# Shaping a nanobody interface against Stard4

A surface that mixes hydrophobic side chains with carboxylates poses a chemical problem. Covering the former releases water favorably, but covering the latter is costly unless their hydrogen bonds to water are replaced. The site considered here, on mouse StAR-related lipid transfer protein 4 (Stard4), contains both.

Target sequence: ASISTKLQNTLIQYHSIKEDEWRVAKKVKDVTVWRKPSEEFNGYLYKAQGVMDDVVNNVIDHIRPGPWRLDWDRLMTSLDVLEHFEENCCVMRYTTAGQLLNIISPREFVDFSYTVGYEEGLLSCGVSVEWSETRPEFVRGYNHPCGWFCVPLKDSPSQSLLTGYIQTDLRGMIPQSAVDTAMASTLANFYSDLRKGLR

Starting binder, a 124-residue nanobody: QVQLVESGGGLVQAGGSLRLSCAASGTTFRNHAMGWYRQAPGKQRELVAAITLSGSTTYGDSVKGRFTISRGNAKNTVYLQMNSLSVEDTAVYYCAMGVTLQWFSTYEVQFEYWGQGTQVTVSS

The two are predicted to dock like this:
């Protein structure tokens, strides 16, 4: 099966994980972040959920690789599309700012990205791939299968429900408590920053 | 856009040799795994050989010891040297390009791009 199909099926599997398998990691206003142990690496699979005051296509267009991502995402410092396959998938390289007073130094990721329909909405998903070029100012991290489901709210057509599944190996020598704090905070900030960017 | 163009196919007598080439464009070739697949009439497409970006190789059981995959990163080209050919090697040979990823704690190659194919016919 293609990487796109396998990735999509994996994200759909995560979206079916029963509620009692998740532990709450953080709540900020109407955004909840949960986690459970990852099956991909020694770390956590995070789930985040919150309502966006915009339609699915615009929400996902601001998340998927494209011209809007750097306008709103304060963590992301650069984004380059390295290879185009089709309009809905690519290989991209992006970088993130240092976190927790640079306890977590800047990272870079090289990810396969794929966007596809899901129910009445969209799924934008990704996974890191091997890429030989490295740069000394960044630690190369690895995103295990991850993605964002976005579907319209049934009784509120101008709003959508955004659910994310994230499992990032930041690599390097980072205290576990710093990793846990950074991951939960990053997901909560993602929602607040995206909401500001959609206005 | 990524484009893969195979060459070097043709008619050859049994016991002979052929060398297939596949030129890639629209991509950073050295960052990709490359492979050769083949499909004979009435059969499913099967892996012949694959080579990772680090140079590690894998071969199908039926070609092990007879075929050699190699890559020239400077020329953005992957090669398949086919020796001791038999009638059973008659097929359309497809070049494939993919990515290497760590999935479920194992390294996997996933092929996303395919060439148009080149015909290899082995006469008895």
């Amino acid at each position: 099966a293609s990487i796109s199909t396998k990735l999509q099926n994996t994200l759909i599997q995560y979206h079916s994980i029963k509620e009692d398998e998740w532990r709450v990691a953080k709540k900020v206003k109407d955004v909840t972040v949960w986690r459970k142990p990852s099956e991909e690496f020694n770390g956590y699979l995070y789930k985040a959920q919150g309502v966006m005051d915009d339609v699915v296509n615009n929400v996902i267009d601001h998340i998927r690789p494209g011209p809007w991502r750097l306008d709103w995402d304060r963590l992301m410092t650069s984004l380059d599309v390295l290879e185009h396959f089709e309009e809905n998938c690519c290989v991209m390289r992006y970088t993130t700012a240092g976190q927790l007073l640079n306890i977590i130094s800047p990272r870079e990721f090289v990810d396969f990205s794929y966007t596809v329909g899901y129910e009445e909405g969209l799924l934008s998903c990704g996974v890191s791939v091997e890429w030989s070029e490295t740069r000394p100012e960044f630690v190369r991290g690895y995103n295990h299968p991850c993605g964002w489901f976005c579907v319209p709210l049934k009784d509120s057509p101008s709003q959508s429900l955004l659910t994310g599944y994230i499992q990032t190996d930041l690599r390097g020598m980072i205290p576990q408590s710093a990793v846990d704090t950074a991951m939960a905070s990053t997901l909560a900030n993602f929602y607040s920053d995206l909401r500001k960017g959609l206005r | 856009q990524v484009q893969l163009v195979e060459s070097g196919g043709g008619l050859v007598q049994a016991g002979g040799s052929l060398r297939l080439s596949c030129a890639a464009s629209g991509t950073t070739f050295r960052n990709h795994a490359m492979g050769w697949y083949r499909q004979a009439p009435g059969k499913q497409r099967e892996l012949v050989a694959a080579i990772t970006l680090s140079g590690s190789t894998t071969y199908g059981d039926s070609v092990k010891g007879r075929f050699t995959i190699s890559r020239g990163n400077a020329k953005n080209t992957v090669y398949l040297q086919m020796n001791s050919l038999s009638v059973e090697d008659t097929a359309v040979y497809y070049c494939a390009m993919g990515v290497t990823l760590q999935w479920f704690s194992t390294y996997e190659v996933q092929f996303e791009y395919w060439g148009q194919g080149t015909q290899v016919t082995v006469s008895s």

Residues are numbered sequentially along each chain, not by an antibody scheme. All structures and binding effects described here are computed, not measured. Each candidate makes one change to the template, the best design so far, and is compared with it. CDR1, CDR2 and CDR3 are the binder's variable loops.

## 1. V99→Y

Introducing V99→Y into the binder's CDR3 greatly increases its predicted affinity for the target. The starting design has no reliably modelled binding position, so the valine's contacts are unknown. The tyrosine ring rests against target I3, F85, V91 and V129, and the residue hydrogen-bonds to target E83. An aromatic ring with a polar tip plausibly suits a hydrophobic patch bordered by an acid. This candidate becomes the template.

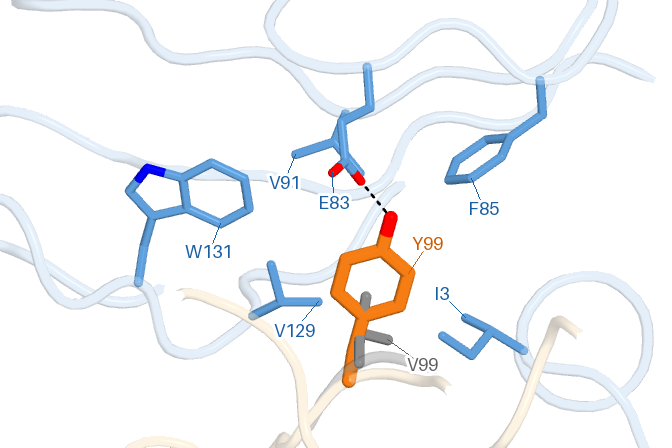
V99→Y among target I3, E83, F85, V91, V129 and W131, with the old side chain gray, the new one orange and target residues blue. Only one of the repeated predictions is pictured each time, with dashes for its possible hydrogen bonds; the text counts only contacts that most of the models share.

## 2. F104→H

The computed effect of F104→H on binding is slightly favorable. In CDR3, F104 hydrogen-bonds to target loop residue E40 through its backbone alone. Histidine keeps that bond and adds one from its side chain, which phenylalanine cannot do. This probably accounts for the small gain, and the change is kept.

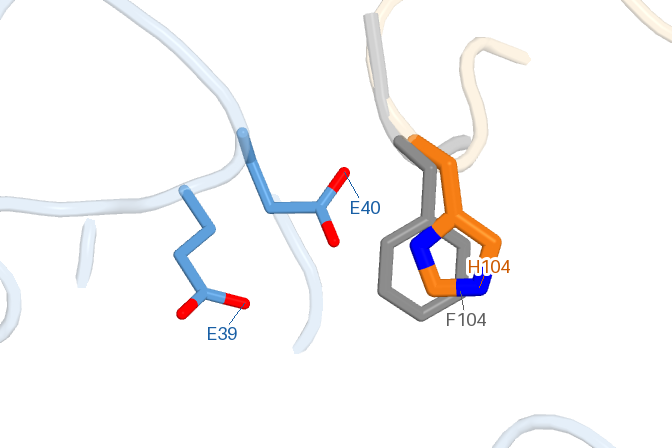
F104→H beside target E39 and E40.

## 3. N31→V

After N31→V, the binder is expected to show about the same affinity as the template. In CDR1, N31 lies against target W131 and hydrogen-bonds to S132 and E133. Valine keeps only the W131 contact. Elsewhere, binder L53 leaves this target loop, while binder Q1 reaches target H84 and F85. The new contacts may offset the losses, or the asparagine's bonds may be worth little more than bonds to water. The template keeps N31.

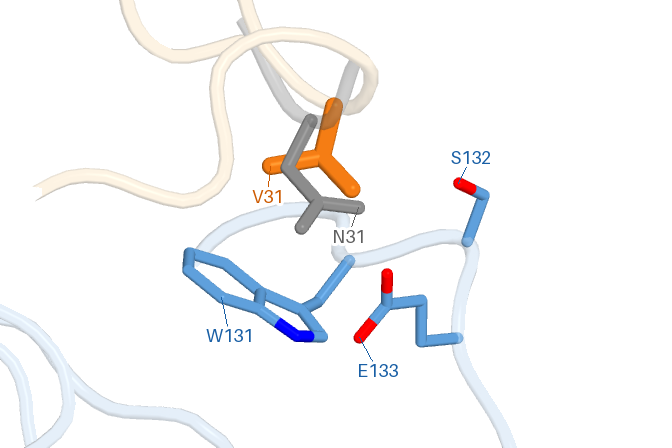
N31→V beside target W131, S132 and E133.

## 4. H32→W

Introduce H32→W and the result is a decline in predicted binding. The CDR1 histidine hydrogen-bonds to E83, on a target strand. Tryptophan instead presses against E83 and F85, and binder Y99 also loses its bond to E83. A likely cost is that the carboxylate is covered while being deprived of polar partners. The change is dropped.

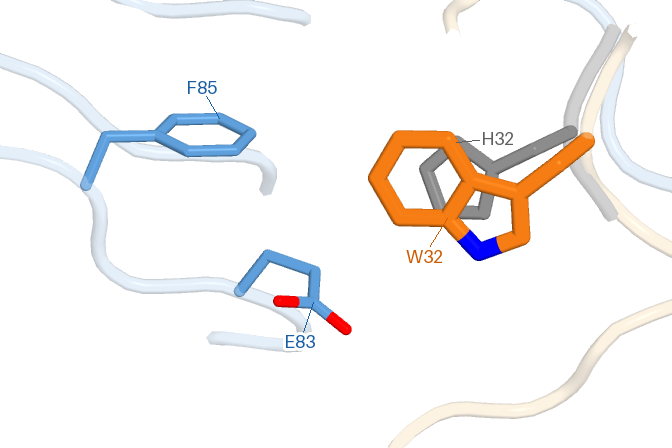
H32→W with target E83 and F85.

## 5. H32→K

H32→K seems to enhance modelled affinity slightly. Lysine replaces the hydrogen bond to target E83 with a salt bridge, and nearby binder T28 gains a backbone hydrogen bond to the same acid and a contact with target W131. Taken with the tryptophan result, this suggests that position 32 benefits more from complementing the charge than from adding bulk. K32 enters the template.

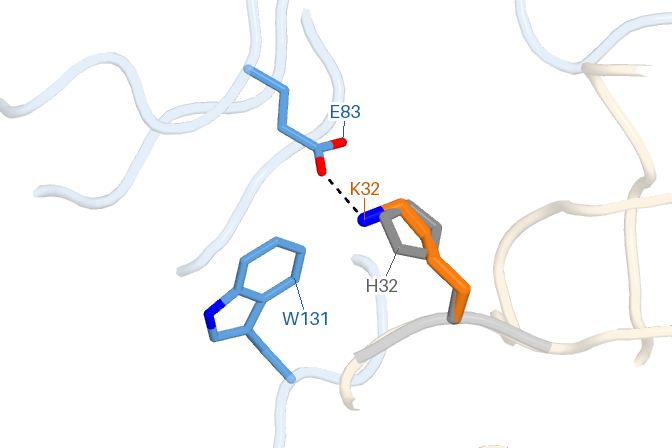
H32→K with target E83 and W131.

## 6. T27→I

Introducing T27→I leaves predicted affinity essentially unchanged. This CDR1 threonine also hydrogen-bonds to target E83, whereas isoleucine offers only nonpolar contact. Binder T28 loses its contacts with target E83 and W131 as well. These interactions appear dispensable, perhaps because binder K32 and Y99 still satisfy the acid. T27 stays.

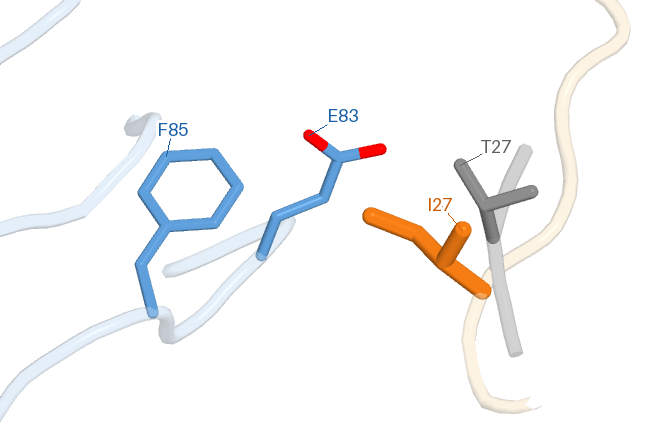
T27→I near target E83 and F85.

## 7. T27→Y

For T27→Y, the computed effect on binding is slightly unfavorable. Tyrosine gives up the hydrogen bond to target E83, lies against E83 and F85, and bonds to the backbone of target H84. Contacts shift elsewhere too: binder R30 loses its salt bridge with target E133, while binder Q102 gains a hydrogen bond to target R171. No single exchange clearly explains the small decline, and the template stands.

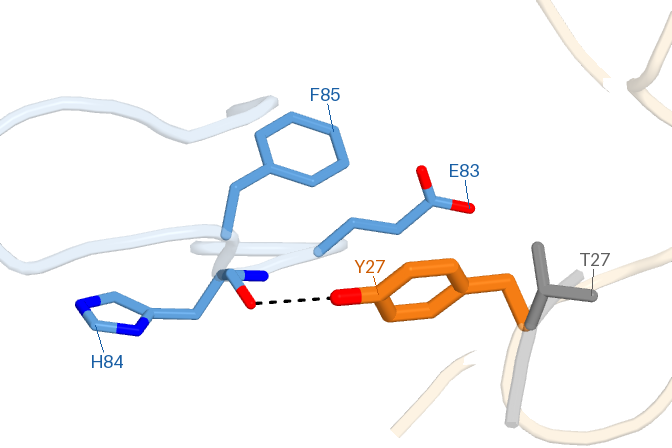
T27→Y near target E83, H84 and F85.

## 8. T27→F

After T27→F, the binder shows rough parity with the template in predicted affinity. Phenylalanine cannot make the threonine's hydrogen bond and only grazes target E83 and F85. Binder T28 picks up a side-chain bond to E83, while binder E108 loses a salt bridge with target K6. None of the larger residues tried at position 27 improves on threonine, which is retained.

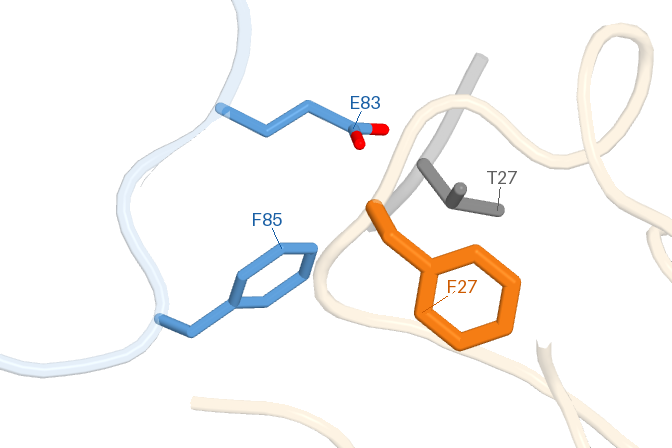
T27→F near target E83 and F85.

## 9. W103→V

Introduce W103→V and modelled binding improves slightly. The CDR3 tryptophan contacts target K6, L7, V127 and P145, whereas valine merely brushes E40, so the local contacts do not explain the gain. The smaller residue may let the loop settle differently: binder M97, Y99 and L101 gain contacts with target F85, W131 and V127, respectively, although L101 leaves target I3. V103 is carried forward.

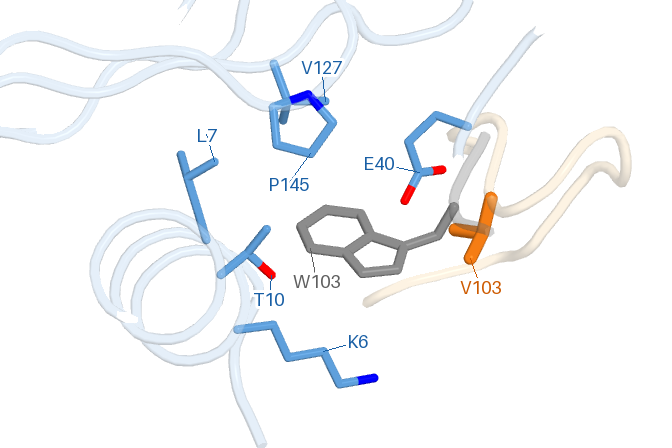
W103→V with target K6, L7, T10, E40, V127 and P145.

## 10. Q110→W

Q110→W seems to leave predicted affinity intact. In CDR3, Q110 sits against I3 of the target's N-terminal helix, and tryptophan extends that contact to K6. Elsewhere, binder Y113 gains a contact with target F85 as binder M97 loses one. The wider coverage of the helix brings no net benefit, and Q110 remains.

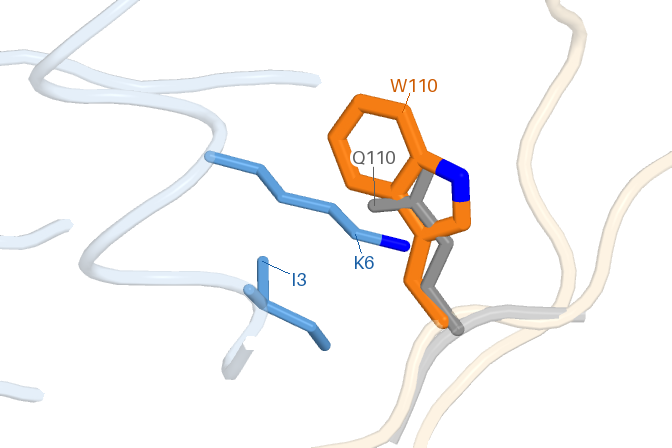
Q110→W beside target I3 and K6.

## 11. Q110→Y

Introducing Q110→Y decreases the binder's computed affinity. Like tryptophan, tyrosine contacts both target I3 and K6, and it adds a hydrogen bond to K6, so the cost may lie elsewhere. Among other shifts, binder Y99 loses contact with target W131, and binder H104 loses its backbone bond to target E40. Neither loss occurs with tryptophan, which suggests that tyrosine disturbs the seating of CDR3 more. The template is unchanged.

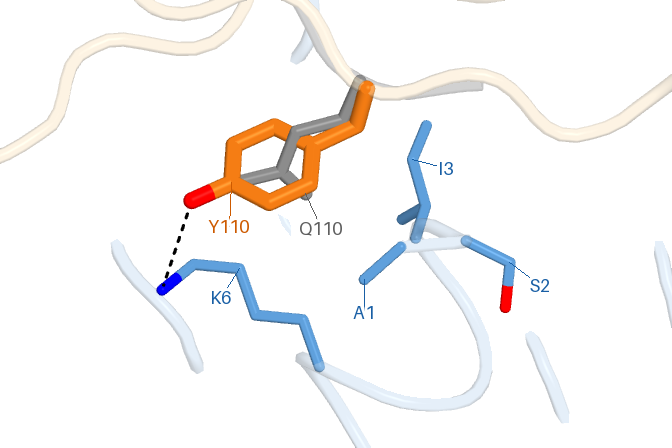
Q110→Y beside target A1, S2, I3 and K6.

## 12. E112→V

The predicted effect of E112→V on binding is favorable. This CDR3 glutamate hydrogen-bonds to target I3 and S4, but also lies against the nonpolar side chains of target I3 and F112. Valine gives up the bonds, keeps the nonpolar contacts and adds target F85, while binder L101 regains target I3. Removing water from a carboxylate in such surroundings probably costs more than its hydrogen bonds repay. V112 joins the template.

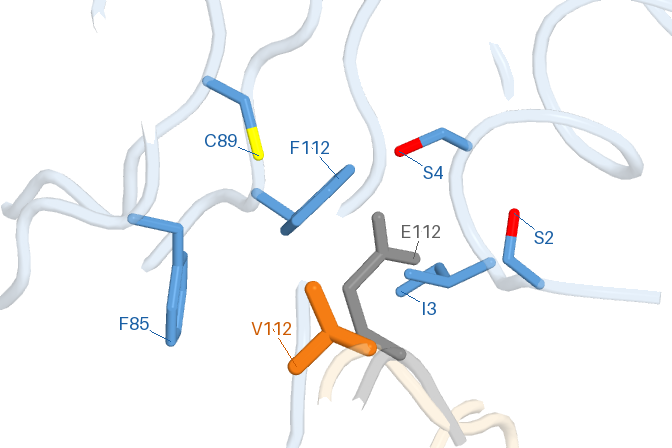
Binder E112→V among target S2, I3, S4, F85, C89 and F112.

## 13. Y99→W

After Y99→W, the binder shows a large loss in predicted affinity relative to the template. Tryptophan still contacts target F85, V91, V129 and W131, but it leans on E83 without the tyrosine's hydrogen bond. Binder L101 also loses contact with target V127 and V129. Since both valine and tryptophan fare far worse than tyrosine, the position appears to need a particular ring size and a well-placed donor. Y99 is kept.

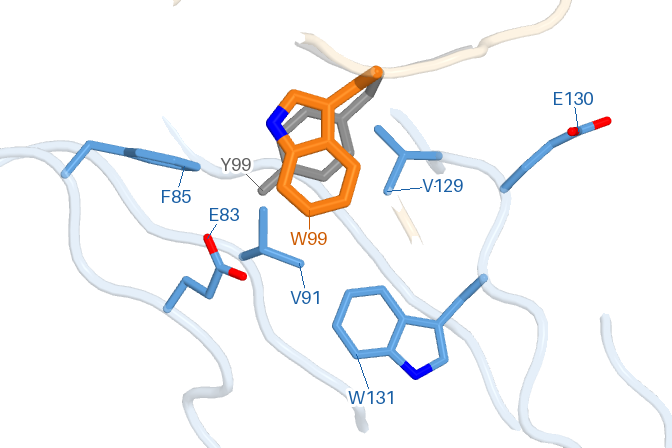
Y99→W among target E83, F85, V91, V129, E130 and W131.

## 14. F111→Y

Introduce F111→Y and computed binding declines sharply. The backbone of this CDR3 phenylalanine hydrogen-bonds to the backbone of target I3. Tyrosine loses that bond and makes only glancing contact with target S2, while binder L101 separates from target V127 and V129. The added hydroxyl may alter the loop's conformation, although the contacts do not show how. The template retains F111.

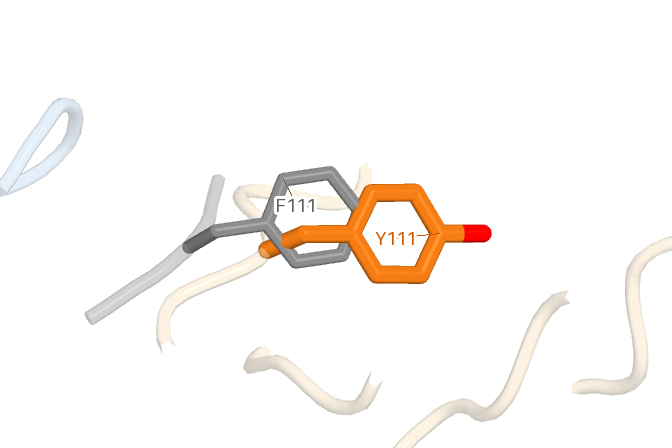
F111→Y, with no target residue near enough to be drawn.

## The final design

The best design is candidate 12, which carries H32→K/V99→Y/W103→V/F104→H/E112→V. It is predicted to bind far better than the starting nanobody, and its interface is modelled with confidence.

Final sequence: QVQLVESGGGLVQAGGSLRLSCAASGTTFRNKAMGWYRQAPGKQRELVAAITLSGSTTYGDSVKGRFTISRGNAKNTVYLQMNSLSVEDTAVYYCAMGYTLQVHSTYEVQFVYWGQGTQVTVSS

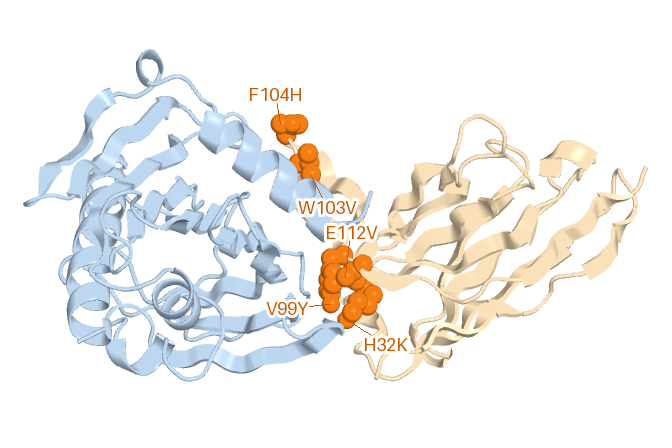
The whole final complex, with the target pale blue, the binder pale orange and side chains that differ from the start as orange spheres.

## What Stard4 wants from a binder

The predictions favor a CDR3 that covers the target's hydrophobic patch of I3, F85, V91, F112, V127 and V129. Tyrosine at binder position 99 matters most, combining nonpolar contact with a hydrogen bond to target E83. Valine is preferred to glutamate at binder position 112, and phenylalanine strongly preferred to tyrosine at 111. Binder L101 also lies on this patch, though no candidate tests it.

Near the target's acids, the predictions modestly favor polar partners: lysine at binder position 32 for E83, and histidine at 104 for E40. Valine has a slight edge over tryptophan at 103. Binder positions 27, 31 and 110 tolerate some substitutions without gaining from any tried.

The changes to avoid are tryptophan at binder positions 32 and 99, and tyrosine at 110, 111 and, more mildly, 27. Extra bulk or an extra hydrogen bond does not by itself improve predicted binding, so each change is best judged by its effect on the whole interface.